The target is YybP, an uncharacterized lipoprotein from Bacillus subtilis.

Target sequence: CGMLDQVNDGLNYTSEAAGYVEKVKTFAEEAPELAEKAVNDTEAKEKLEAQLESIQKAAADFNELTPPDAAAEIHRTIQEHNETLQKSAEDVLKQAEEGKVSLKELEQSDLVQNAKQITDVMGQIEKLGE

Starting minibinder sequence: SDEELKKFAEEIVKRAEENGLSESQKAIILKYLFIIMLLQKLGRDTKKLKKRAERVLDEFINS

Structure prediction before any mutation:
């Protein structure tokens, strides 16, 4: 319908998108410590596995959102990063289940780097206001 | 707050519709509004972007 309907759709979309970006940011901040602890701590290993599963689901859920037309480019940009994130998370989860995960392996996996790229898209968007 | 954000967006929309902006001009305004909404929900300062959106709207109205 009119612009007002698109504003209301945008309020809903941006709530979902912001929630996703914050989840990705939290994951990137917490996962390295969990991976380090997971070598000797079953609780840390289980928390890391849960985070990996959660981030894969969150990325899939974000990809299923329907952006308003004016947000389509932003949405597509994040979707492109999500594909790499999901693949990397699946690989790391498999390694964790096999007892092979460590801080070094996590850092080499590109998973944390991909997560940081998603949060960096928000920094790129902020520059548009300059 | 969400209510203040919605009021800002509704005022911008009201001005755009009252002044008969084209569909492409409306799309540009909506893009600014969505970026403002997203940044504000992420806790970022939106003052400069709000001012820019108002300036762009003014330019469209006076063109």
């Amino acid at each position: 319908c009119g612009m007002l309907d698109q504003v209301n759709d945008g309020l809903n979309y941006t709530s979902e998108a912001a929630g996703y970006v914050e989840k990705v940011k939290t994951f990137a901040e917490e996962a390295p410590e969990l991976a380090e602890k997971a070598v000797n701590d079953t609780e840390a290993k289980e928390k890391l596995e849960a985070q990996l599963e959660s981030i894969q689901k969150a990325a899939a859920d974000f990809n299923e959102l329907t952006p308003p037309d004016a947000a389509a480019e932003i949405h597509r940009t994040i979707q492109e990063h999500n594909e790499t994130l999901q693949k990397s998370a699946e690989d790391v989860l498999k390694q964790a289940e096999e007892g092979k995960v460590s801080l070094k392996e996590l850092e080499q996996s590109d998973l944390v780097q991909n997560a940081k790229q998603i949060t960096d898209v928000m920094g790129q968007i902020e520059k548009l206001g300059e | 707050s969400d209510e203040e954000l919605k009021k800002f967006a509704e005022e911008i929309v009201k001005r755009a519709e009252e002044n008969g902006l084209s569909e492409s001009q409306k799309a540009i305004i909506l893009k600014y509004l969505f970026i403002i909404m997203l940044l504000q929900k992420l806790g970022r300062d939106t003052k400069k972007l709000k001012k820019r959106a108002e300036r762009v709207l003014d330019e469209f109205i006076n063109s």

All structures and changes in binding described here are computed predictions, and none has been measured.

The first round gives the binder tryptophan in place of both Glu17 and Lys41, and arginine in place of Leu42. On the target, the original residues contact Met3, Thr14 with Ser15, and Ala18 with Met122, respectively. Relative to the starting design, the initial baseline, the substitutions are predicted to strongly disfavor complex formation, and they are dropped. Arg42 forms salt bridges with target Glu22 and Glu126 but lies near target Lys25, while binder Ala16, Lys26 and Ile29 lose target Met3. Repulsion and disturbed packing may both contribute.

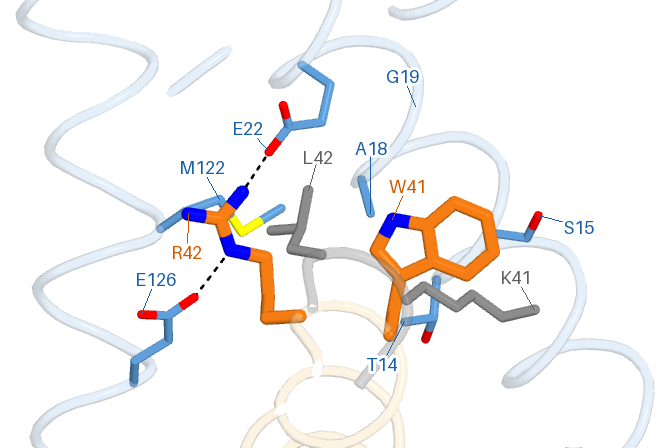
Tryptophan in place of Lys41 and arginine in place of Leu42, with old side chains gray, new ones orange, and target residues including Ser15, Glu22 and Glu126 blue. The close-ups each come from a single predicted structure, whose polar contacts are dashed; the text follows the consensus of the predictions, so the two can differ.

The second round tests alanine in place of Lys41, which lies in the binder's second helix against target Thr14 and Ser15. Given this substitution, the variant is expected to surpass the baseline in binding, and it becomes the new baseline. Ala41 only grazes target Thr14 and Ala18, so the benefit probably comes from removing a lysine poorly suited to this uncharged patch.

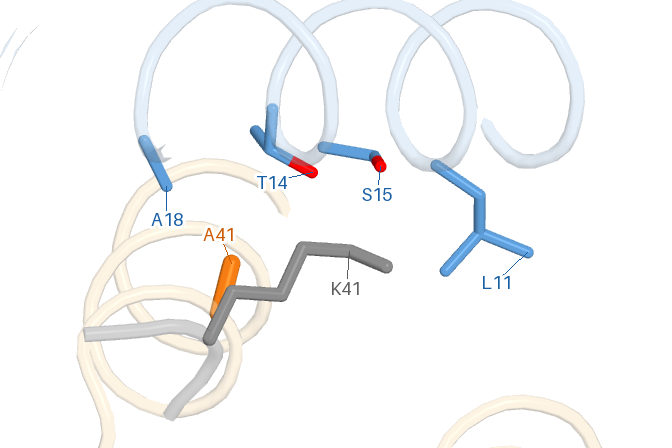
Alanine in place of Lys41, beside target Thr14, Ser15 and Ala18.

The third round places tyrosine, valine and glutamine in place of Phe34, Met37 and Leu38 on the same helix. All three original residues touch target Thr14, and they also reach target Ala70, Val7 and Met122, respectively, among others. Predicted affinity is greatly reduced, and the baseline stands. The variant cannot be placed reliably on the target, so its contacts offer no explanation, although loss of hydrophobic packing is plausible.

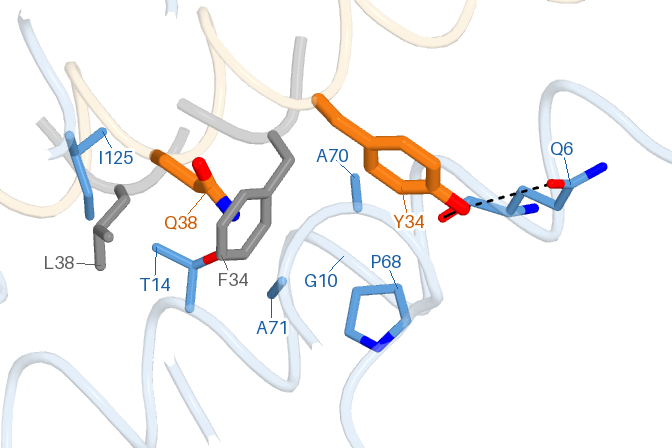
Tyrosine in place of Phe34 and glutamine in place of Leu38, with target Thr14, Ala70 and Ile125.

The fourth round introduces histidine in place of binder Met37, which spans target Val7, Gly10, Leu11 and Thr14. In the model, this appears to impair binding, and methionine stays. His37 retains target Leu11 and Thr14 but not Val7 or Gly10, and the binder's first helix loses some packing. A rigid, polar ring probably follows this largely nonpolar surface less well than a flexible methionine.

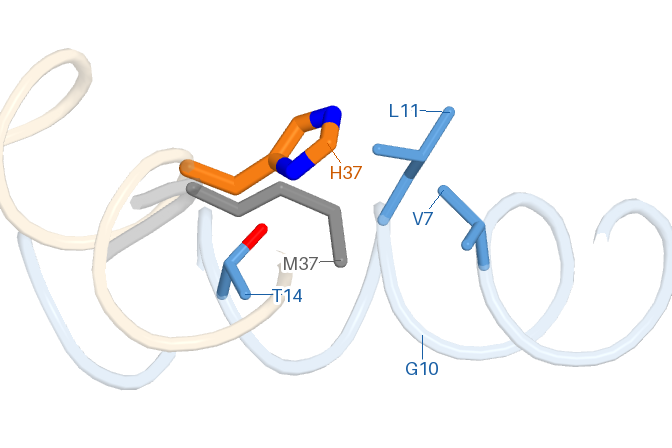
Histidine in place of Met37, against target Val7, Gly10, Leu11 and Thr14.

The fifth round gives the binder arginine in place of Lys6, methionine in place of Leu30 and alanine in place of Leu42. Lys6 contacts target Leu11, Leu30 meets target Met3 and Gln6, and Leu42 covers target Ala18, Val21 and Met122. Grafting these onto the baseline slightly improves its predicted grip, and all are carried forward. Arg6 adds a hydrogen bond to target Asn8 and Met30 extends to target Val7, whereas Ala42 makes little contact. The additions may outweigh the lost packing, but their effects cannot be separated.

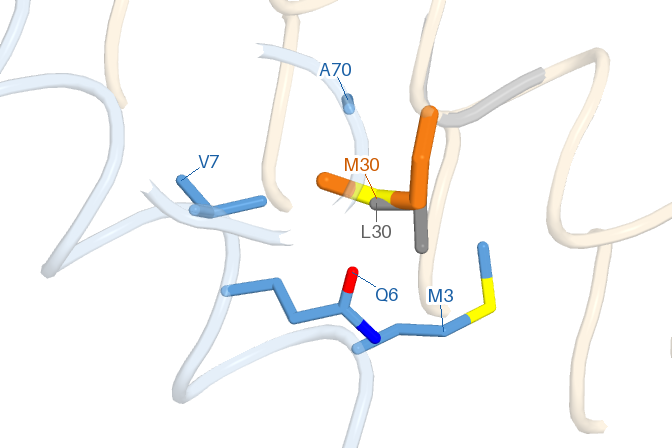
Methionine in place of Leu30, with target Met3, Gln6, Val7 and Ala70.

The sixth round tries tryptophan in place of Leu5, methionine in place of Ala16 and phenylalanine in place of Lys31. These binder residues touch target Leu11, Met3 and, faintly, Ala70, respectively. Relative to the baseline, the set seems to strongly disfavor modelled complex formation, and it is discarded. No dependable arrangement of the complex emerges, so crowding by the larger side chains remains a conjecture.

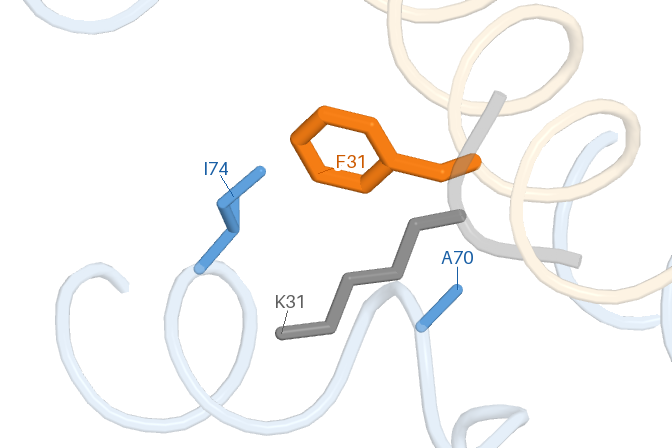
Phenylalanine in place of Lys31, near target Ala70 and Ile74.

The seventh round puts isoleucine in place of binder Phe34, whose ring contacts target Tyr13, Thr14, Ala70, Ala71 and Ile74. The variant is expected to surpass the baseline in binding, and it is adopted. Ile34 keeps only target Ala70 and Ala71, but binder Met30, Leu38 and Arg44 gain packing on target Ala70, Ala18 and Met122, respectively. A more compact side chain may let its neighbors settle closer.

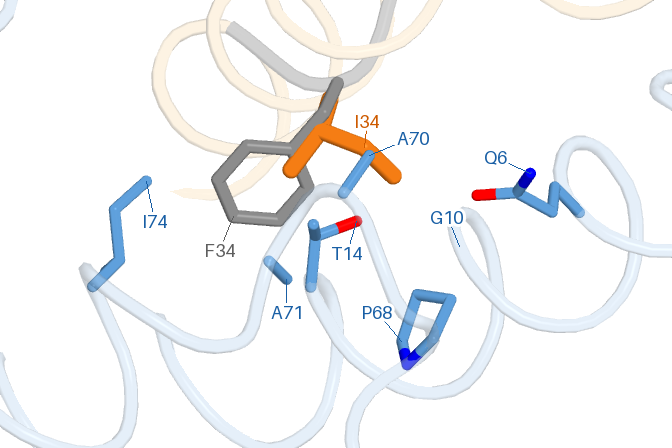
Isoleucine in place of Phe34, among target Thr14, Ala70, Ala71 and Ile74.

The eighth round gives the binder tryptophan in place of Met30, leucine in place of Ile34 and methionine in place of Arg44. Met30 touches target Met3, Gln6, Val7 and Ala70, and Ile34 rests on target Ala70 and Ala71. Arg44, in a loop, lies on target Met122 and pairs with target Glu126. Computed affinity is reduced, and the baseline is retained. Trp30 hydrogen bonds to target Gln6 but loses target Met3 and Ala70, Leu34 adds target Thr14, and Met44 cannot form the salt bridge. Either the lost packing or the lost charge pair could be responsible.

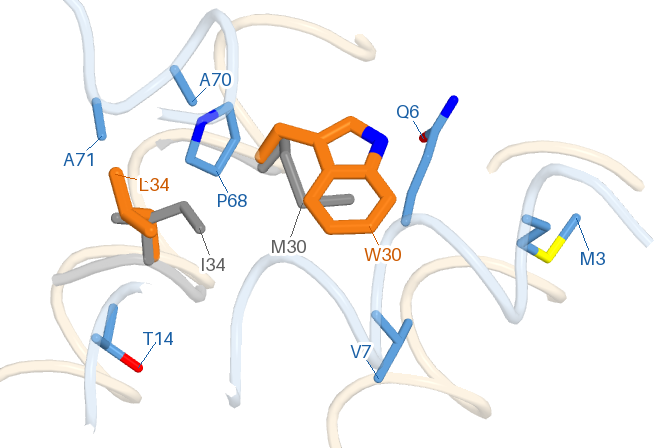
Leucine in place of Ile34 and tryptophan in place of Met30, with target Gln6, Val7 and Ala70.

The ninth round sets methionine, leucine and isoleucine in place of binder Leu39, Arg44 and Arg52. Leu39 contacts target Ile125 and Glu126, Arg44 pairs with that glutamate, and Arg52, in the third helix, hydrogen bonds to the target backbone at Leu128 and Glu130. The substitutions appear to have little effect on predicted binding and are not kept. Met39 shifts to target Gly129, Leu44 lies on target Ile125 and Glu126, and Ile52 makes no lasting contact. New packing may offset the lost polar bonds.

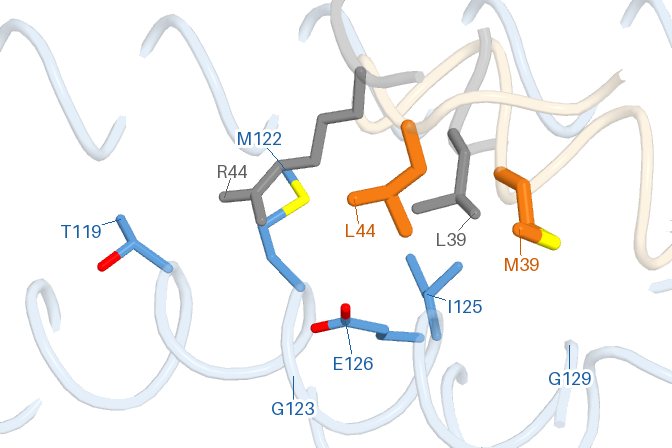
Leucine in place of Arg44 and methionine in place of Leu39, near target Ile125, Glu126 and Gly129.

The tenth round introduces glutamate in place of Val13, glycine in place of Lys26 and asparagine in place of Leu39. The first two binder residues contact target Met3, with Val13 also on target Leu4, while Leu39 meets target Ile125 and Glu126. Grafting these onto the baseline greatly loosens its predicted grip, and they are rejected. Glu13 adds a hydrogen bond to the backbone of target Leu4, but Gly26 and Asn39 hardly reach the target, and binder Ala16, Ile29 and Met30 lose target Met3. Weakened hydrophobic enclosure of that methionine is a likely contributor.

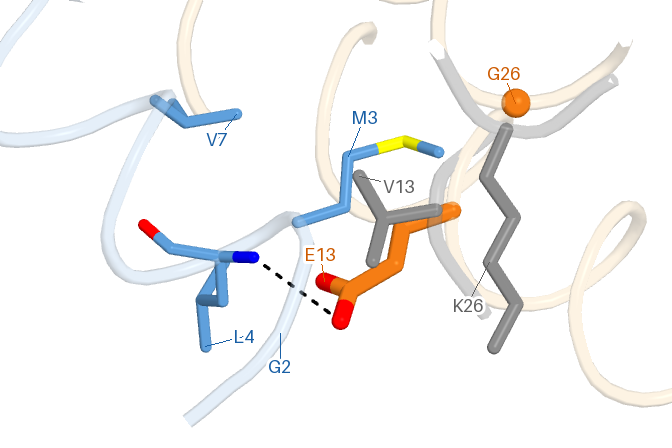
Glutamate in place of Val13 and glycine in place of Lys26, around target Met3 and Leu4.

The eleventh round tests glutamine in place of binder Ala41, which lightly brushes target Thr14, Ser15 and Ala18. The variant is expected to roughly equal the baseline in binding, so alanine remains. Gln41 hydrogen bonds to target Thr14 and the backbone of target Leu11 and Ser15, perhaps just repaying the cost of shedding water. Its tolerance suggests that lysine's drawback here is charge more than length.

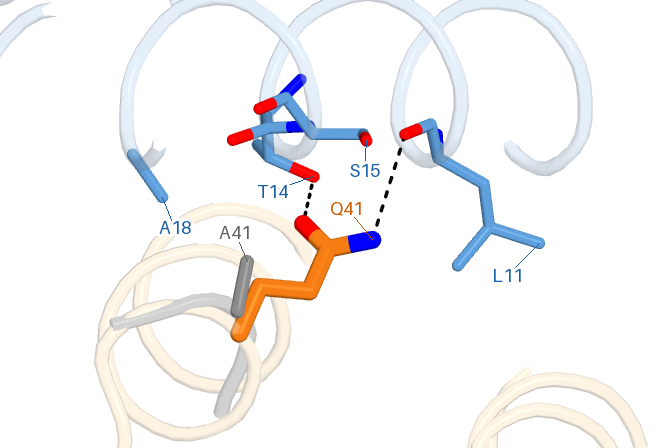
Glutamine in place of Ala41, beside target Leu11, Thr14 and Ser15.

The twelfth round puts glutamine in place of Lys26, which lies against target Met3 early in the binder's second helix. Predicted affinity is essentially unchanged, and the baseline stands. Gln26 keeps the contact, which probably depends on the side chain's hydrocarbon portion and not its charge.

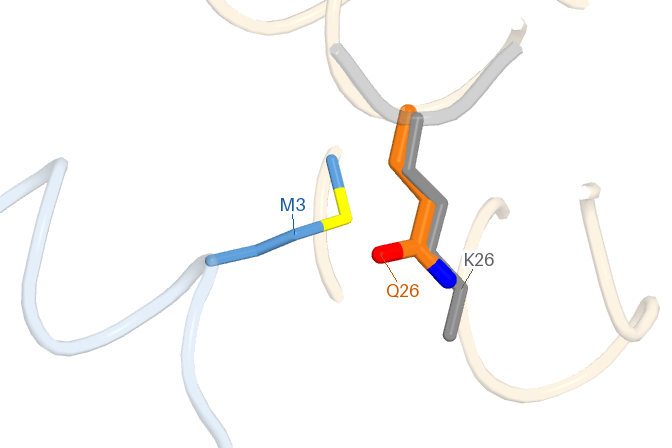
Glutamine in place of Lys26, next to target Met3.

The thirteenth round gives the binder tyrosine in place of Val13, leucine in place of Ile29 and alanine in place of Leu49. Val13 touches target Met3 and Leu4, Ile29 touches the same methionine, and Leu49 meets target Gly129. Together they appear to have no real effect on modelled binding and are set aside. Tyr13 covers target Cys1 and Met3, possibly compensating as Leu29 and Ala49 largely lose contact.

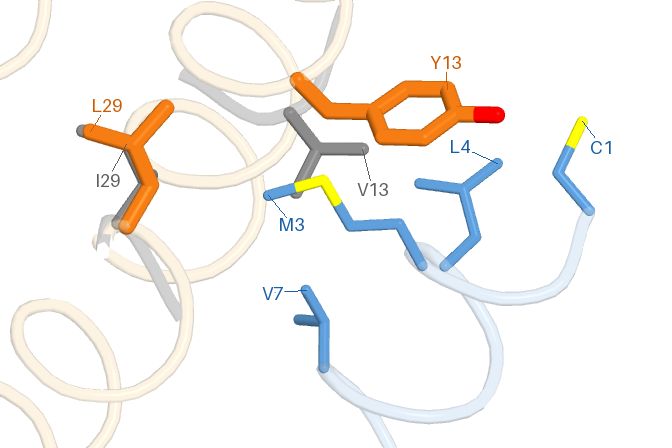
Tyrosine in place of Val13 and leucine in place of Ile29, with target Cys1, Met3 and Leu4.

The fourteenth round tries valine in place of binder Ile34, which sits on target Ala70 and Ala71. Grafting it onto the baseline leaves the predicted grip about the same, and isoleucine stays. Val34 reaches both alanines, supporting the inference that a compact, beta-branched side chain suffices here.

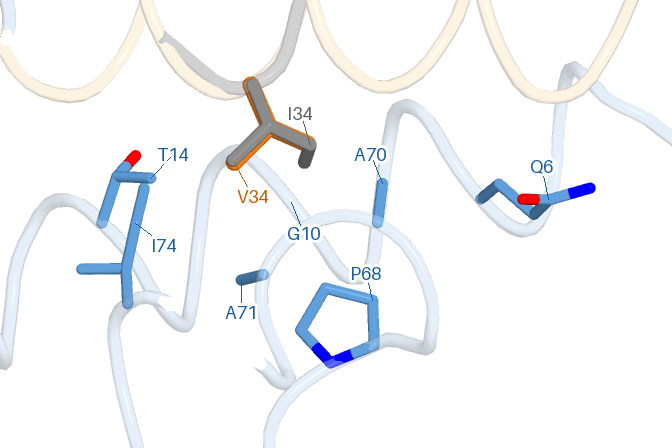
Valine in place of Ile34, facing target Gly10, Ala70 and Ala71.

The fifteenth round gives the binder methionine in place of Glu17 and phenylalanine in place of both Lys31 and Leu38. Glu17 skims target Met3, Lys31 contacts target Ala70, and Leu38 lies among target Thr14, Ala18, Ile74 and Met122. Relative to the baseline, these seem to leave predicted complex formation unaffected, and none is kept. Met17 meets target Cys1 and Met3, and Phe38 newly reaches target Tyr13, Ala17 and Ile125. Binder Ile29 and Met30 lose packing, however, which may cancel the gains.

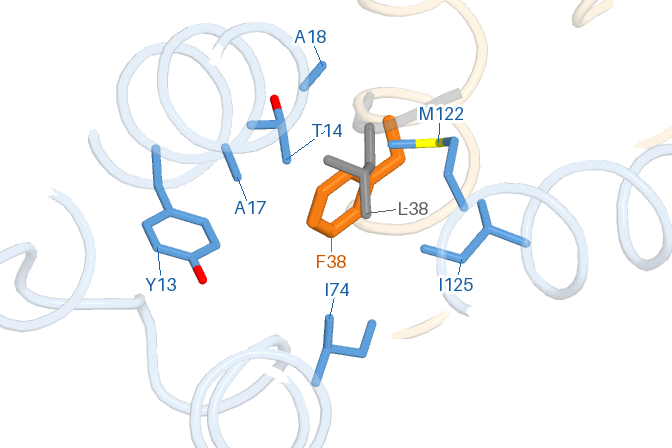
Phenylalanine in place of Leu38, among target Tyr13, Thr14, Ile74 and Met122.

The sixteenth round sets glutamine, aspartate and lysine in place of binder Lys14, Ile35 and Arg52. Lys14 has no persistent contact, Ile35 touches target Ile125, and Arg52 bonds to the backbone of target Leu128 and Glu130. Relative to the baseline, the set is predicted to slightly favor complex formation, and it is carried forward. Gln14 stays clear of the target, Asp35 still touches target Ile125, and Lys52 keeps only the bond to target Leu128. Binder Leu38, Arg44 and Lys48 gain packing, but the contacts do not clearly explain the result.

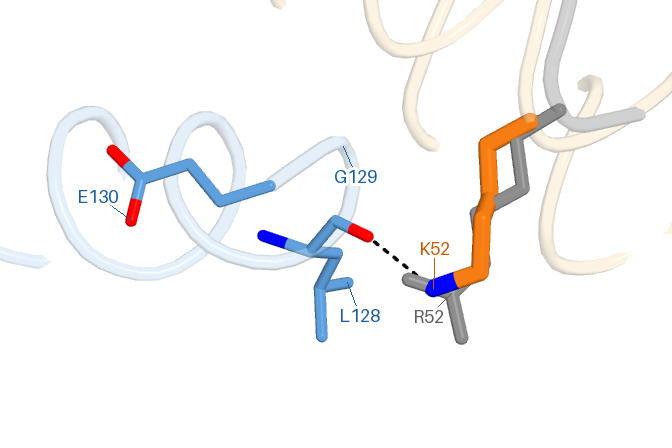
Lysine in place of Arg52, near target Leu128, Gly129 and Glu130.

The seventeenth round tests alanine in place of Val13, phenylalanine in place of Asp35 and arginine in place of Lys48. These binder residues contact target Met3 with Leu4, Ile125, and Gly129, respectively. The variant is expected to about equal the baseline in binding and is not adopted. Phe35 adds target Ile74 and Leu128, and Arg48 keeps target Gly129, but Ala13 loses target Leu4 and binder Leu38 loses target Ala18 and Ile74. The packing seems mainly to be redistributed.

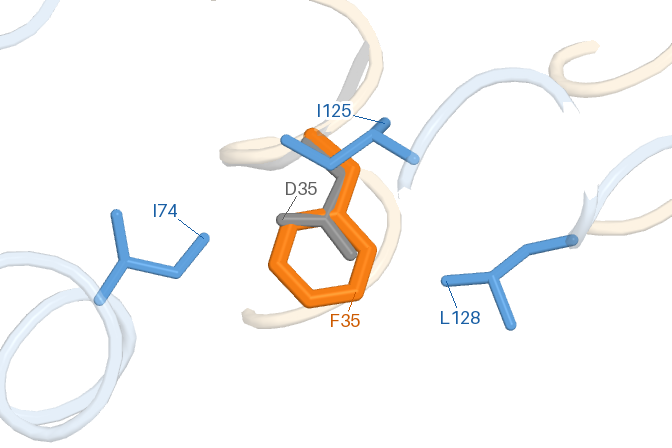
Phenylalanine in place of Asp35, with target Ile74, Ile125 and Leu128.

The eighteenth round puts tryptophan, phenylalanine and valine in place of Arg6, Glu10 and Glu17 on the binder's first helix. Arg6 engages target Asn8 and Leu11, Glu10 grazes target Leu4, and Glu17 grazes target Cys1 and Met3. Computed affinity is practically unchanged, and the baseline holds. Trp6 reproduces the arginine's hydrogen bond and packing, Phe10 settles on target Leu4, and Val17 remains marginal. Added hydrophobic bulk seems to offer little along this edge.

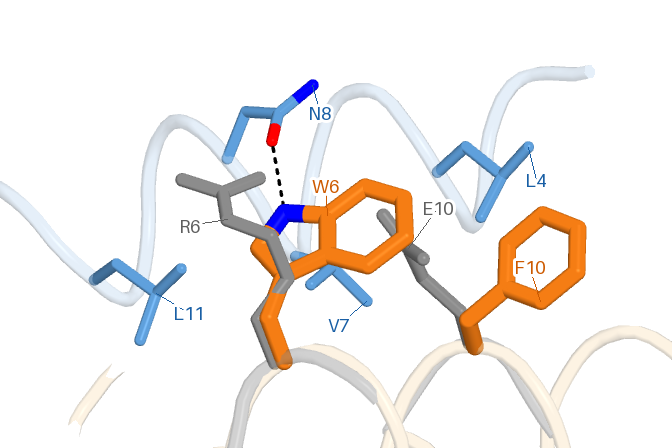
Tryptophan in place of Arg6 and phenylalanine in place of Glu10, along target Leu4, Asn8 and Leu11.

The nineteenth round examines leucine in place of binder Glu17, which scarcely reaches target Cys1 and Met3. It appears to have no appreciable effect on predicted binding, and glutamate is retained. Leu17 does rest against target Met3, but other binder residues already surround that side chain, so the contact may be redundant.

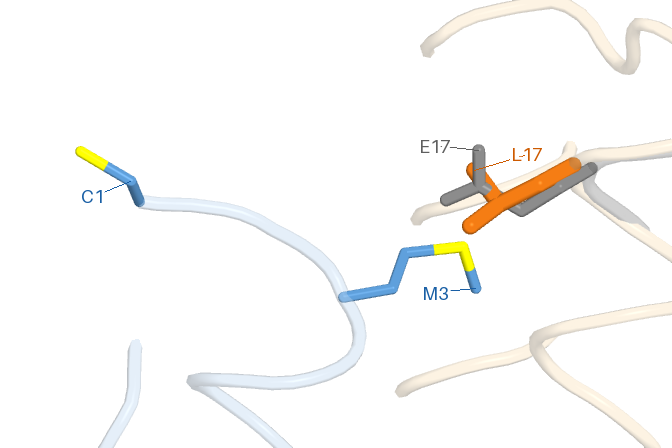
Leucine in place of Glu17, beside target Cys1 and Met3.

The best design overall is the baseline from the sixteenth round: SDEELRKFAEEIVQRAEENGLSESQKAIIMKYLIDIMLLQAAGRDTKKLKKKAERVLDEFINS

It carries Arg6, Gln14, Met30, Ile34, Asp35, Ala41, Ala42 and Lys52. Its interface is modelled with confidence, and it is predicted to bind far better than the starting design.

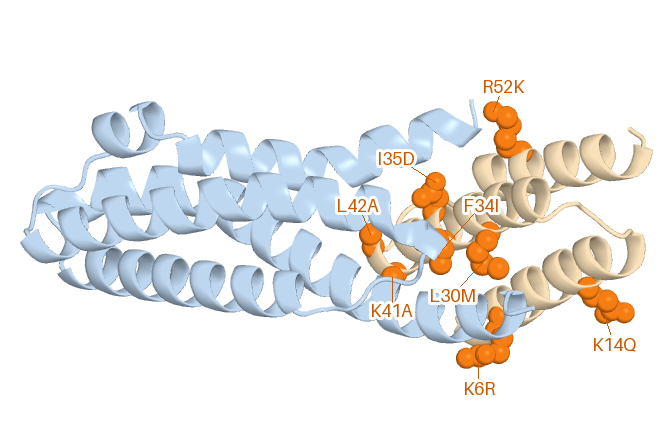
The final complex, with the target pale blue, the binder pale orange, and side chains that differ from the start as orange spheres.

The predictions favor a binder whose second helix supplies a hydrophobic face of moderate bulk. Flexible methionines at positions 30 and 37 cover the target from Met3 to Thr14, isoleucine or valine at 34 suits target Ala70 and Ala71, and leucines at 38 and 39 reach the region of target Met122 and Ile125. Binder Val13, Ala16, Lys26 and Ile29 help enclose target Met3. Position 41 fares best with uncharged alanine or glutamine. At the margins, binder Arg6, Arg44 and Lys52 make polar bonds to target Asn8, Glu126 and the Leu128 backbone, although each can be replaced in some combination without evident cost.

The predictions disfavor lysine at 41, phenylalanine at 34 and histidine at 37, each isolated by a single substitution. Less certainly, they disfavor combinations that strip packing from target Met3 or add polarity to the central face. They give little reward for extra hydrophobic contact at position 17, or for larger side chains that gain packing while their neighbors lose it.